Researcher: A binder for this site on a bacterial DUF4384 domain-containing protein faces strands and loops where acidic, basic and greasy side chains lie close together. How can a nanobody suit such mixed chemistry?

The target: MKTSKFILGMLLLIFFVSSCYTRPPQQIPPEPLMVEVQVDKPIYRIGEFIVLTARSNQDCYLALYDISTVGEVTQIFPNRYAEDNLIRGGQIYRIPTQTDSFDYEVTGPPGIERVRAVCTQKNVNIVDPAMVSKQETFPYIQQTAPQFEQSLNQKLGTIPSEQWAEASITFQVQ

The starting nanobody: QVQLVESGGGLVQPGRSLRLSCAASGYIVSSSSRAWYRQAPGKQRELVASISYSGNTYYADSVKGRFTISRDNGKNTVYLQMNSLKPEDTAVYYCNVFLPDYWGQGTQVTVSS

Here is the predicted structure of the unmutated complex.
């Protein structure tokens, strides 16, 4: 009995190997991490409330810092009433939401005010906790605006650049 | 309501140039990052170029040195200058505003002999 006349190798050569090794279309490189923030209008009067919108393209931990017209620095998000600062990539966040128990009031004086957004992939402290006053709704940063900007930039410089993104927006106070 | 309107697409020979425009109507897009994406048949949509309000740019490796994104904030318009076009650049090109996430309807670019 001789069973050695199988033509088994022809089947393997012809069909599955060629089909299985067709490359998919070339992979698109991932977009760089980004975050943006906007205010709902470019000019506010003292006593008006600000609504912020924010979006990132990847999941990240969002922080928002307000730099007043006189250089006072406040962490407006997260805060005592909104502690969860994880945002989902692609989703647009209204801050505050309609059901949040806090508001962002414009207090003045007249001038240019700025909001700086930072989003990090890991939940890390980007501001020295010793500089943060916790007695108020919004943590006050016990630094001048130049000191804050320098220390924040130095801290972010210790984090791999693909793991964080930032943006800022200005508005006029009248 | 913001609407994005792309223009400037068409059929061109390899090595030629096209300039795409994307005008935004409505109140709010001037401070957001603007981008051009493209989608060829059977492929995923890919980022081609982006530009921030302050003028910072990003380019995909496949277009770097050939394409230039620019914006005119006074006209609320973003441009894509596409030089040295290749058949591989054939796609529908979409403009985008990152925040709020708005998309144009797309304009066809075809590069062939």
């Amino acid at each position: 009995m001789k069973t050695s006349k199988f033509i088994l190798g022809m089947l393997l050569l012809i069909f599955f190997v060629s089909s299985c090794y067709t490359r998919p279309p070339q992979q698109i490189p991932p977009e760089p991490l980004m975050v943006e923030v906007q205010v709902d209008k470019p000019i506010y009067r003292i006593g008006e409330f600000i609504v912020l919108t924010a979006r990132s393209n990847q999941d990240c931990y969002l922080a928002l810092y307000d730099i007043s017209t006189v250089g006072e620095v406040t962490q407006i998000f997260p805060n005592r009433y909104a502690e969860d600062n994880l945002i989902r990539g692609g989703q647009i966040y209204r801050i505050p939401t309609q059901t949040d128990s806090f508001d962002y009031e414009v207090t003045g004086p007249p001038g240019i005010e700025r909001v700086r957004a930072v989003c990090t992939q890991k939940n890390v402290n980007i501001v020295d906790p010793a500089m943060v006053s916790k007695q108020e709704t919004f943590p006050y940063i016990q630094q001048t605006a130049p000191q804050f900007e320098q220390s924040l930039n130095q801290k972010l410089g210790t984090i791999p650049s693909e793991q964080w993104a930032e943006a800022s927006i200005t508005f006029q106070v009248q | 309501q913001v609407q994005l309107v792309e223009s400037g697409g068409g059929l061109v020979q390899p090595g030629r140039s096209l300039r795409l425009s994307c005008a935004a109507s409505g109140y709010i897009v001037s401070s957001s990052s603007r981008a051009w994406y493209r989608q060829a048949p059977g492929k995923q949509r890919e980022l081609v170029a982006s530009i921030s309000y302050s003028g910072n740019t990003y380019y995909a490796d496949s277009v770097k040195g050939r394409f230039t994104i620019s914006r005119d904030n006074g006209k609320n318009t973003v441009y894509l200058q596409m030089n040295s076009l290749k058949p591989e650049d054939t796609a529908v090109y979409y403009c985008n505003v990152f925040l709020p996430d708005y998309w144009g309807q797309g304009t066809q670019v075809t590069v062939s002999s």

Modeller: All structures and binding effects here are computed, not measured, and could be mistaken. Numbering runs sequentially along each chain. Initially, the binder's CDR1 hydrogen-bonds to target E36, its CDR3 lies against the strands around target R55, and its framework meets the loop carrying target E31.

Researcher: What verdict would you give Y58→D, in CDR2?

Modeller: Unfavourable; predicted binding drops sharply. Binder Y58 rests against target P32, and the variant finds no reliable placement. Aromatic rings pair well with proline, and a short, charged aspartate is probably a poor substitute.

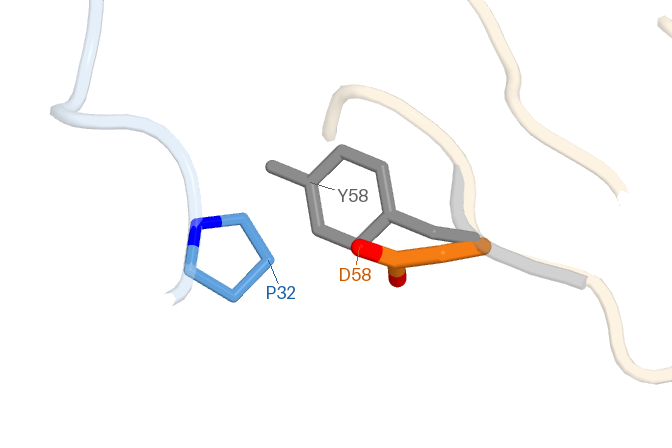
Y58→D beside target P32, overlaid on the earlier pose, with the old side chain gray, the new one orange and target residues blue. Only one of the repeated predictions is pictured each time, with dashes for its possible hydrogen bonds; some don't hold up in repeat predictions, and the text doesn't count them.

Researcher: Is the F98→H variant, in CDR3, predicted to bind more strongly?

Modeller: No, it appears far weaker. Binder F98 lies against target M34, E36, R55, S56 and N57, and its backbone hydrogen-bonds to R55. With histidine, the pose becomes uncertain. The smaller, more polar ring may cover this patch less well.

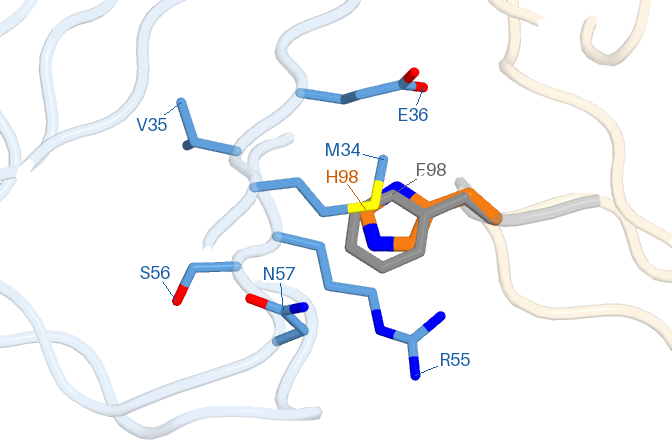
F98→H overlaid on the earlier pose, near target M34, E36, R55 and N57.

Researcher: How do Y27→D in CDR1 and Y58→M together alter recognition?

Modeller: Predicted recognition worsens greatly. Binder Y27 only grazes target P42, while Y58 sits on target P32, and no convincing complex emerges without them. Methionine is greasy but lacks a flat ring, though either mutation could be responsible.

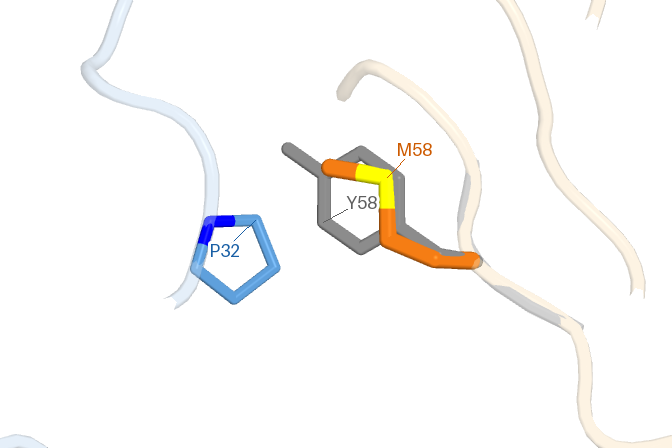
Y58→M overlaid on the earlier pose, beside target P32.

Researcher: Is binding enhanced by S31→I, in CDR1?

Modeller: Yes, it is predicted to be enhanced. The serine hardly reaches target Q38 and I169, whereas isoleucine packs against Q38. Its larger hydrocarbon surface plausibly covers the carbon portion of the glutamine. This variant becomes the baseline.

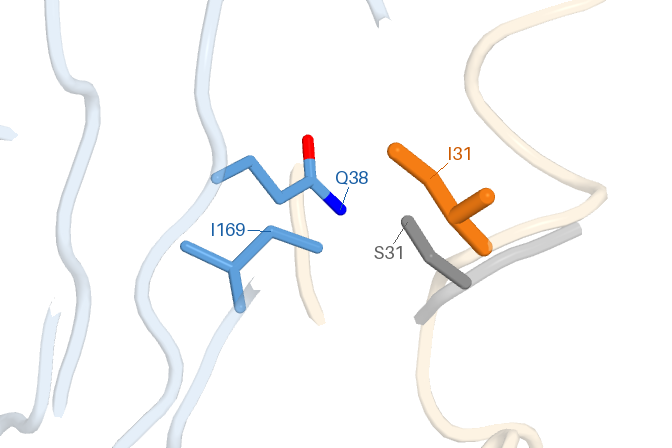
S31→I with target Q38 and I169.

Researcher: Determine whether binding rises after L99→W, in CDR3.

Modeller: No, predicted binding falls steeply. Binder L99 nestles among target E36, Q38, T53, A54 and I92, with a backbone hydrogen bond to Q38. The tryptophan variant has no dependable pose, perhaps because its rigid double ring is too large for that space.

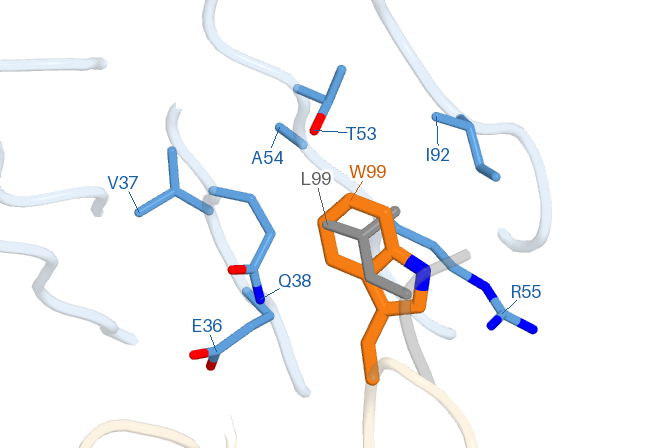
L99→W among target E36, Q38, T53, A54 and I92.

Researcher: State whether S32→F, in CDR1, is favourable or unfavourable.

Modeller: Strongly unfavourable, by prediction. In this baseline, binder S32 just brushes target E36 and Q38, and with phenylalanine the binder cannot be placed reliably. Light contact need not mean spare room: the ring may crowd these polar neighbours, and it offers them no hydroxyl.

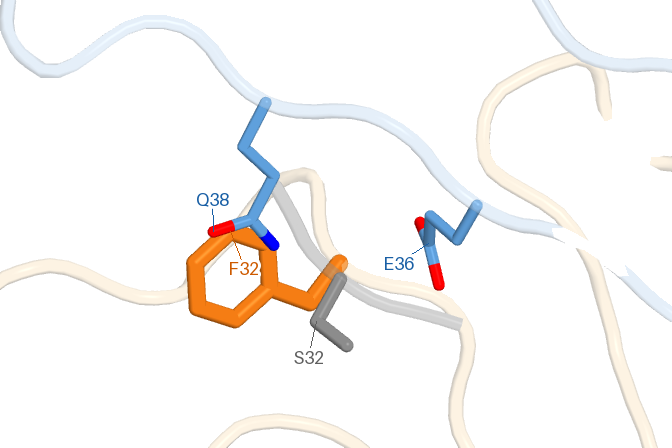
S32→F overlaid on the earlier pose, near target E36 and Q38.

Researcher: What is your verdict on P100→T, in CDR3?

Modeller: Unfavourable; expected binding goes down a long way. Binder P100 scarcely meets target I92, so contacts do not explain why the variant's pose is so uncertain. Proline restricts the backbone and may hold neighbouring binder F98 and L99 in position.

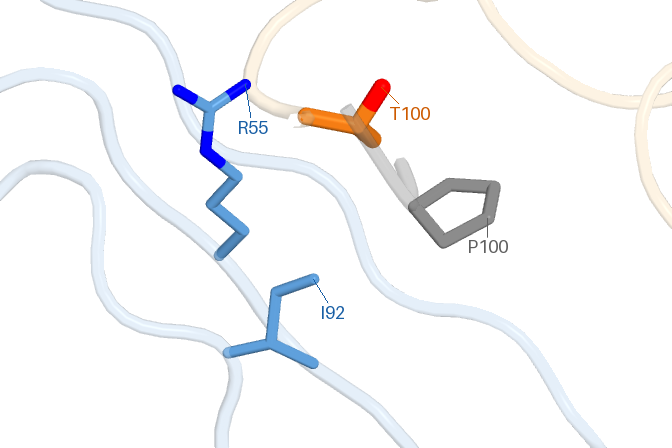
P100→T overlaid on the earlier pose, with target R55 and I92.

Researcher: Is a variant with Y27→D and S32→F predicted to bind more strongly?

Modeller: No, it appears much weaker. Binder Y27 now leans on target P42, and S32 skims target E36 and Q38; the variant settles on no clear arrangement. S32→F alone already does comparable harm, so this step says little about the aspartate.

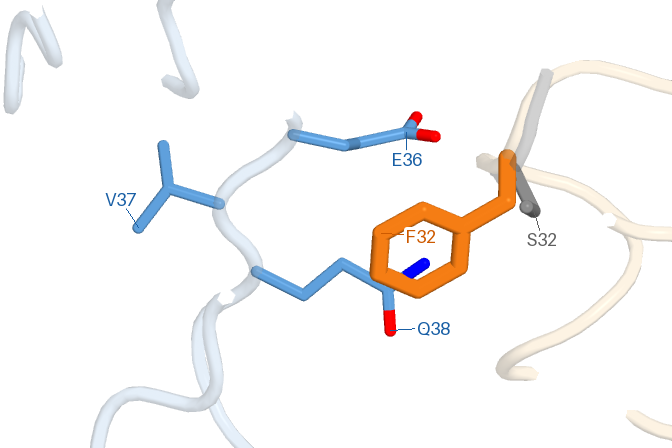
S32→F overlaid on the earlier pose, beside target E36, V37 and Q38.

Researcher: How do Y27→L and S33→G, both in CDR1, change recognition?

Modeller: Modelled recognition deteriorates badly. The pair removes the ring on target P42 and the hydroxyl that bonds to target E36, leaving the docking unresolved. Glycine could still make binder S33's backbone bond to E36, but may loosen the loop. The two effects cannot be separated.

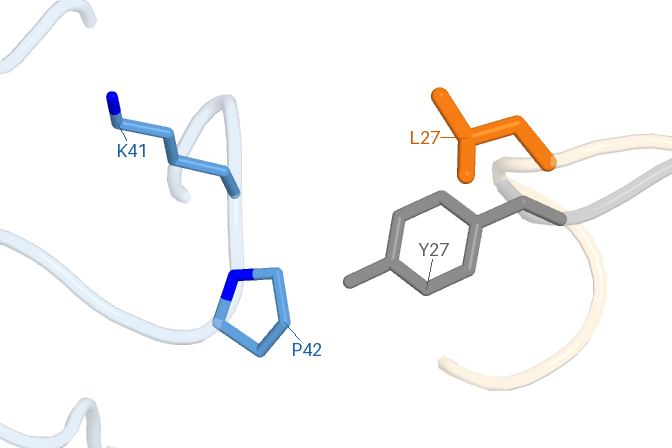
Y27→L overlaid on the earlier pose, near target K41 and P42.

Researcher: Is binding enhanced by Y58→D now that the baseline carries I31?

Modeller: No, it is again predicted to be greatly diminished. The tyrosine still covers target P32, and aspartate again yields no trustworthy pose. The added packing in CDR1 apparently cannot compensate.

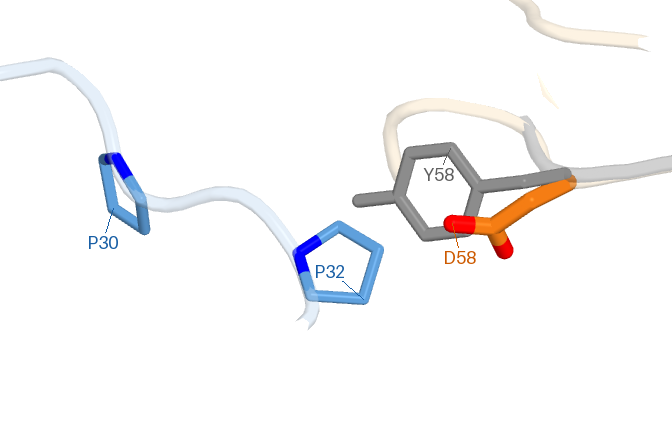
Y58→D overlaid on the earlier pose, with target P30 and P32.

Researcher: Determine whether binding rises after S33→I together with N56→S in CDR2.

Modeller: Yes, predicted binding rises. Binder I33 keeps the backbone hydrogen bond to target E36 and trades the serine's side-chain bond for packing against that glutamate. Binder position 56 makes no lasting target contact as either residue. The new packing is a plausible cause, but neither mutation is tested alone. Both join I31 in the baseline.

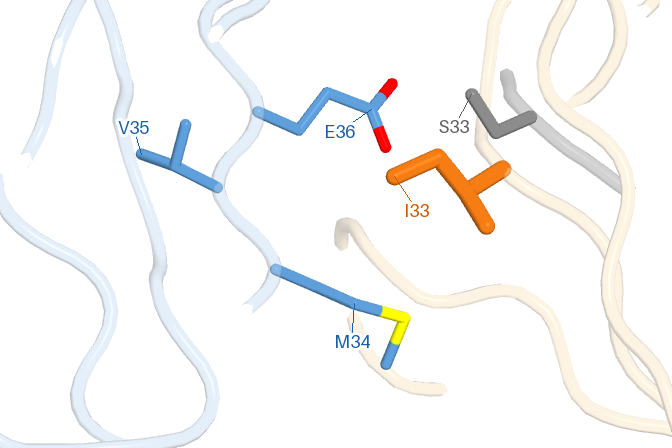
S33→I beside target M34, V35 and E36.

Researcher: Is S32→G favourable or unfavourable?

Modeller: Very unfavourable in the prediction. In the current baseline, binder S32 hydrogen-bonds to target E36, while glycine merely grazes E36 and Q38. Binder L99 gains contact with target V37, but binder Y27 leaves target D40 and K41, and binder I28 loses its backbone bond to target Q38. Together with the phenylalanine result, this suggests that a small polar side chain here helps seat CDR1.

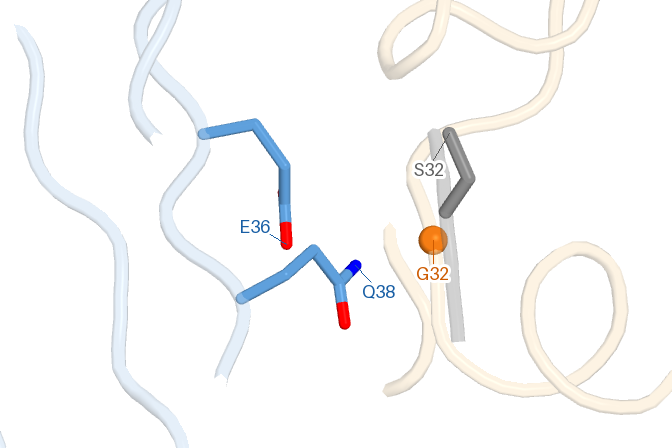
S32→G with target E36 and Q38.

Researcher: What verdict would you give Y27→M with F98→W?

Modeller: Unfavourable; computed binding goes far down. Binder Y27 spans target D40, K41 and P42, and F98 fits between target M34 to E36 and R55 to N57. No credible pose survives the change. Tryptophan may be too bulky, but the lost tyrosine could equally be to blame.

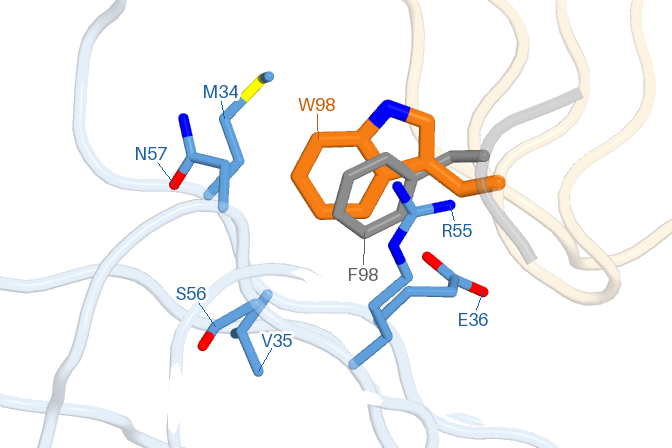
F98→W near target M34, V35, E36, R55, S56 and N57.

Researcher: Is the S50→L variant, in CDR2, predicted to bind more strongly?

Modeller: No, it appears weaker. Leucine packs on target M34, which serine hardly reaches, yet binder Y27 and I28 both lose their packing on target D40. The extra bulk may shift the nanobody, so that a sensible greasy contact costs more elsewhere than it gains.

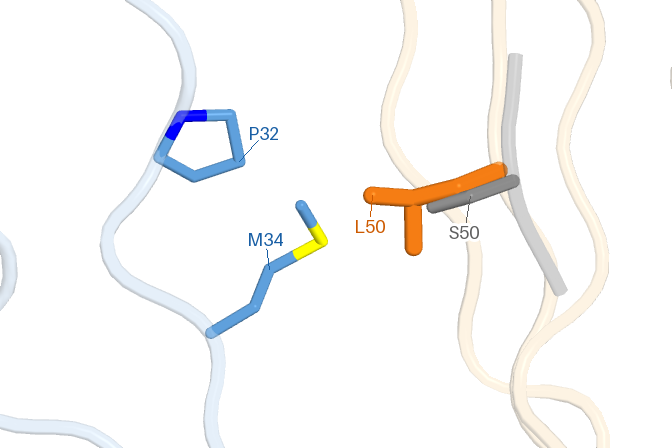
S50→L with target P32 and M34.

Researcher: How do I33→N and L99→N together alter recognition?

Modeller: Predicted recognition becomes much worse. Binder I33 packs on target E36, and L99 sits in the patch around target T53, A54 and I92. With two asparagines, the binding mode is undefined. Polar amides probably replace that hydrocarbon packing poorly, though their shares of the loss are unknown.

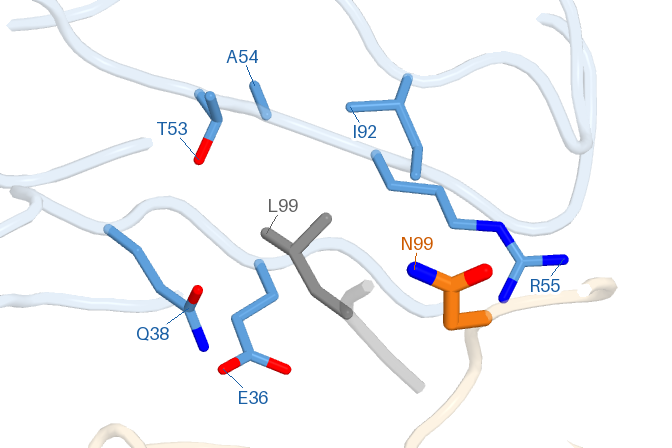
L99→N overlaid on the earlier pose, among target E36, Q38, T53, A54 and I92.

Researcher: Which design comes out best overall?

Modeller: The one carrying S31→I, S33→I and N56→S. It is predicted to bind far better than the start, with moderate confidence in its interface.

Its sequence: QVQLVESGGGLVQPGRSLRLSCAASGYIVSISIRAWYRQAPGKQRELVASISYSGSTYYADSVKGRFTISRDNGKNTVYLQMNSLKPEDTAVYYCNVFLPDYWGQGTQVTVSS

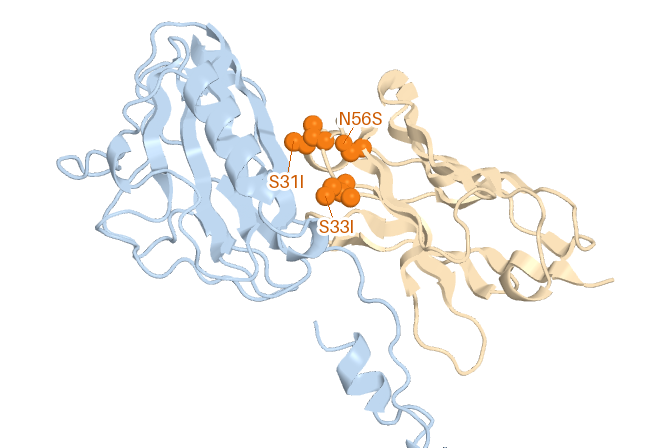
The final complex, with the target pale blue, the binder pale orange and side chains that differ from the start as orange spheres.

Researcher: What does this target want from a binder?

Modeller: The predictions favour backbone hydrogen bonds to target E36, Q38 and R55, surrounded by closely fitting hydrophobic side chains. In CDR1, that means isoleucine at 31 against target Q38, probably isoleucine at 33 against E36, and a small hydrogen-bonding serine between them. In CDR3, they favour phenylalanine at 98 and leucine at 99 on the strands, with proline at 100.

Around this core, binder Y58 covers target P32, and Y27 covers target D40 to P42, although Y27 is never changed alone. Binder D101 forms a salt bridge with target R55, and framework Y37 and L47 meet target E31; those three go untested.

The predictions discourage aspartate at binder 58, histidine at 98, threonine at 100, glycine at 32, and added bulk at 32, 50 or 99. Extra hydrophobic packing appears to help only where it fits without displacing the rest of the interface.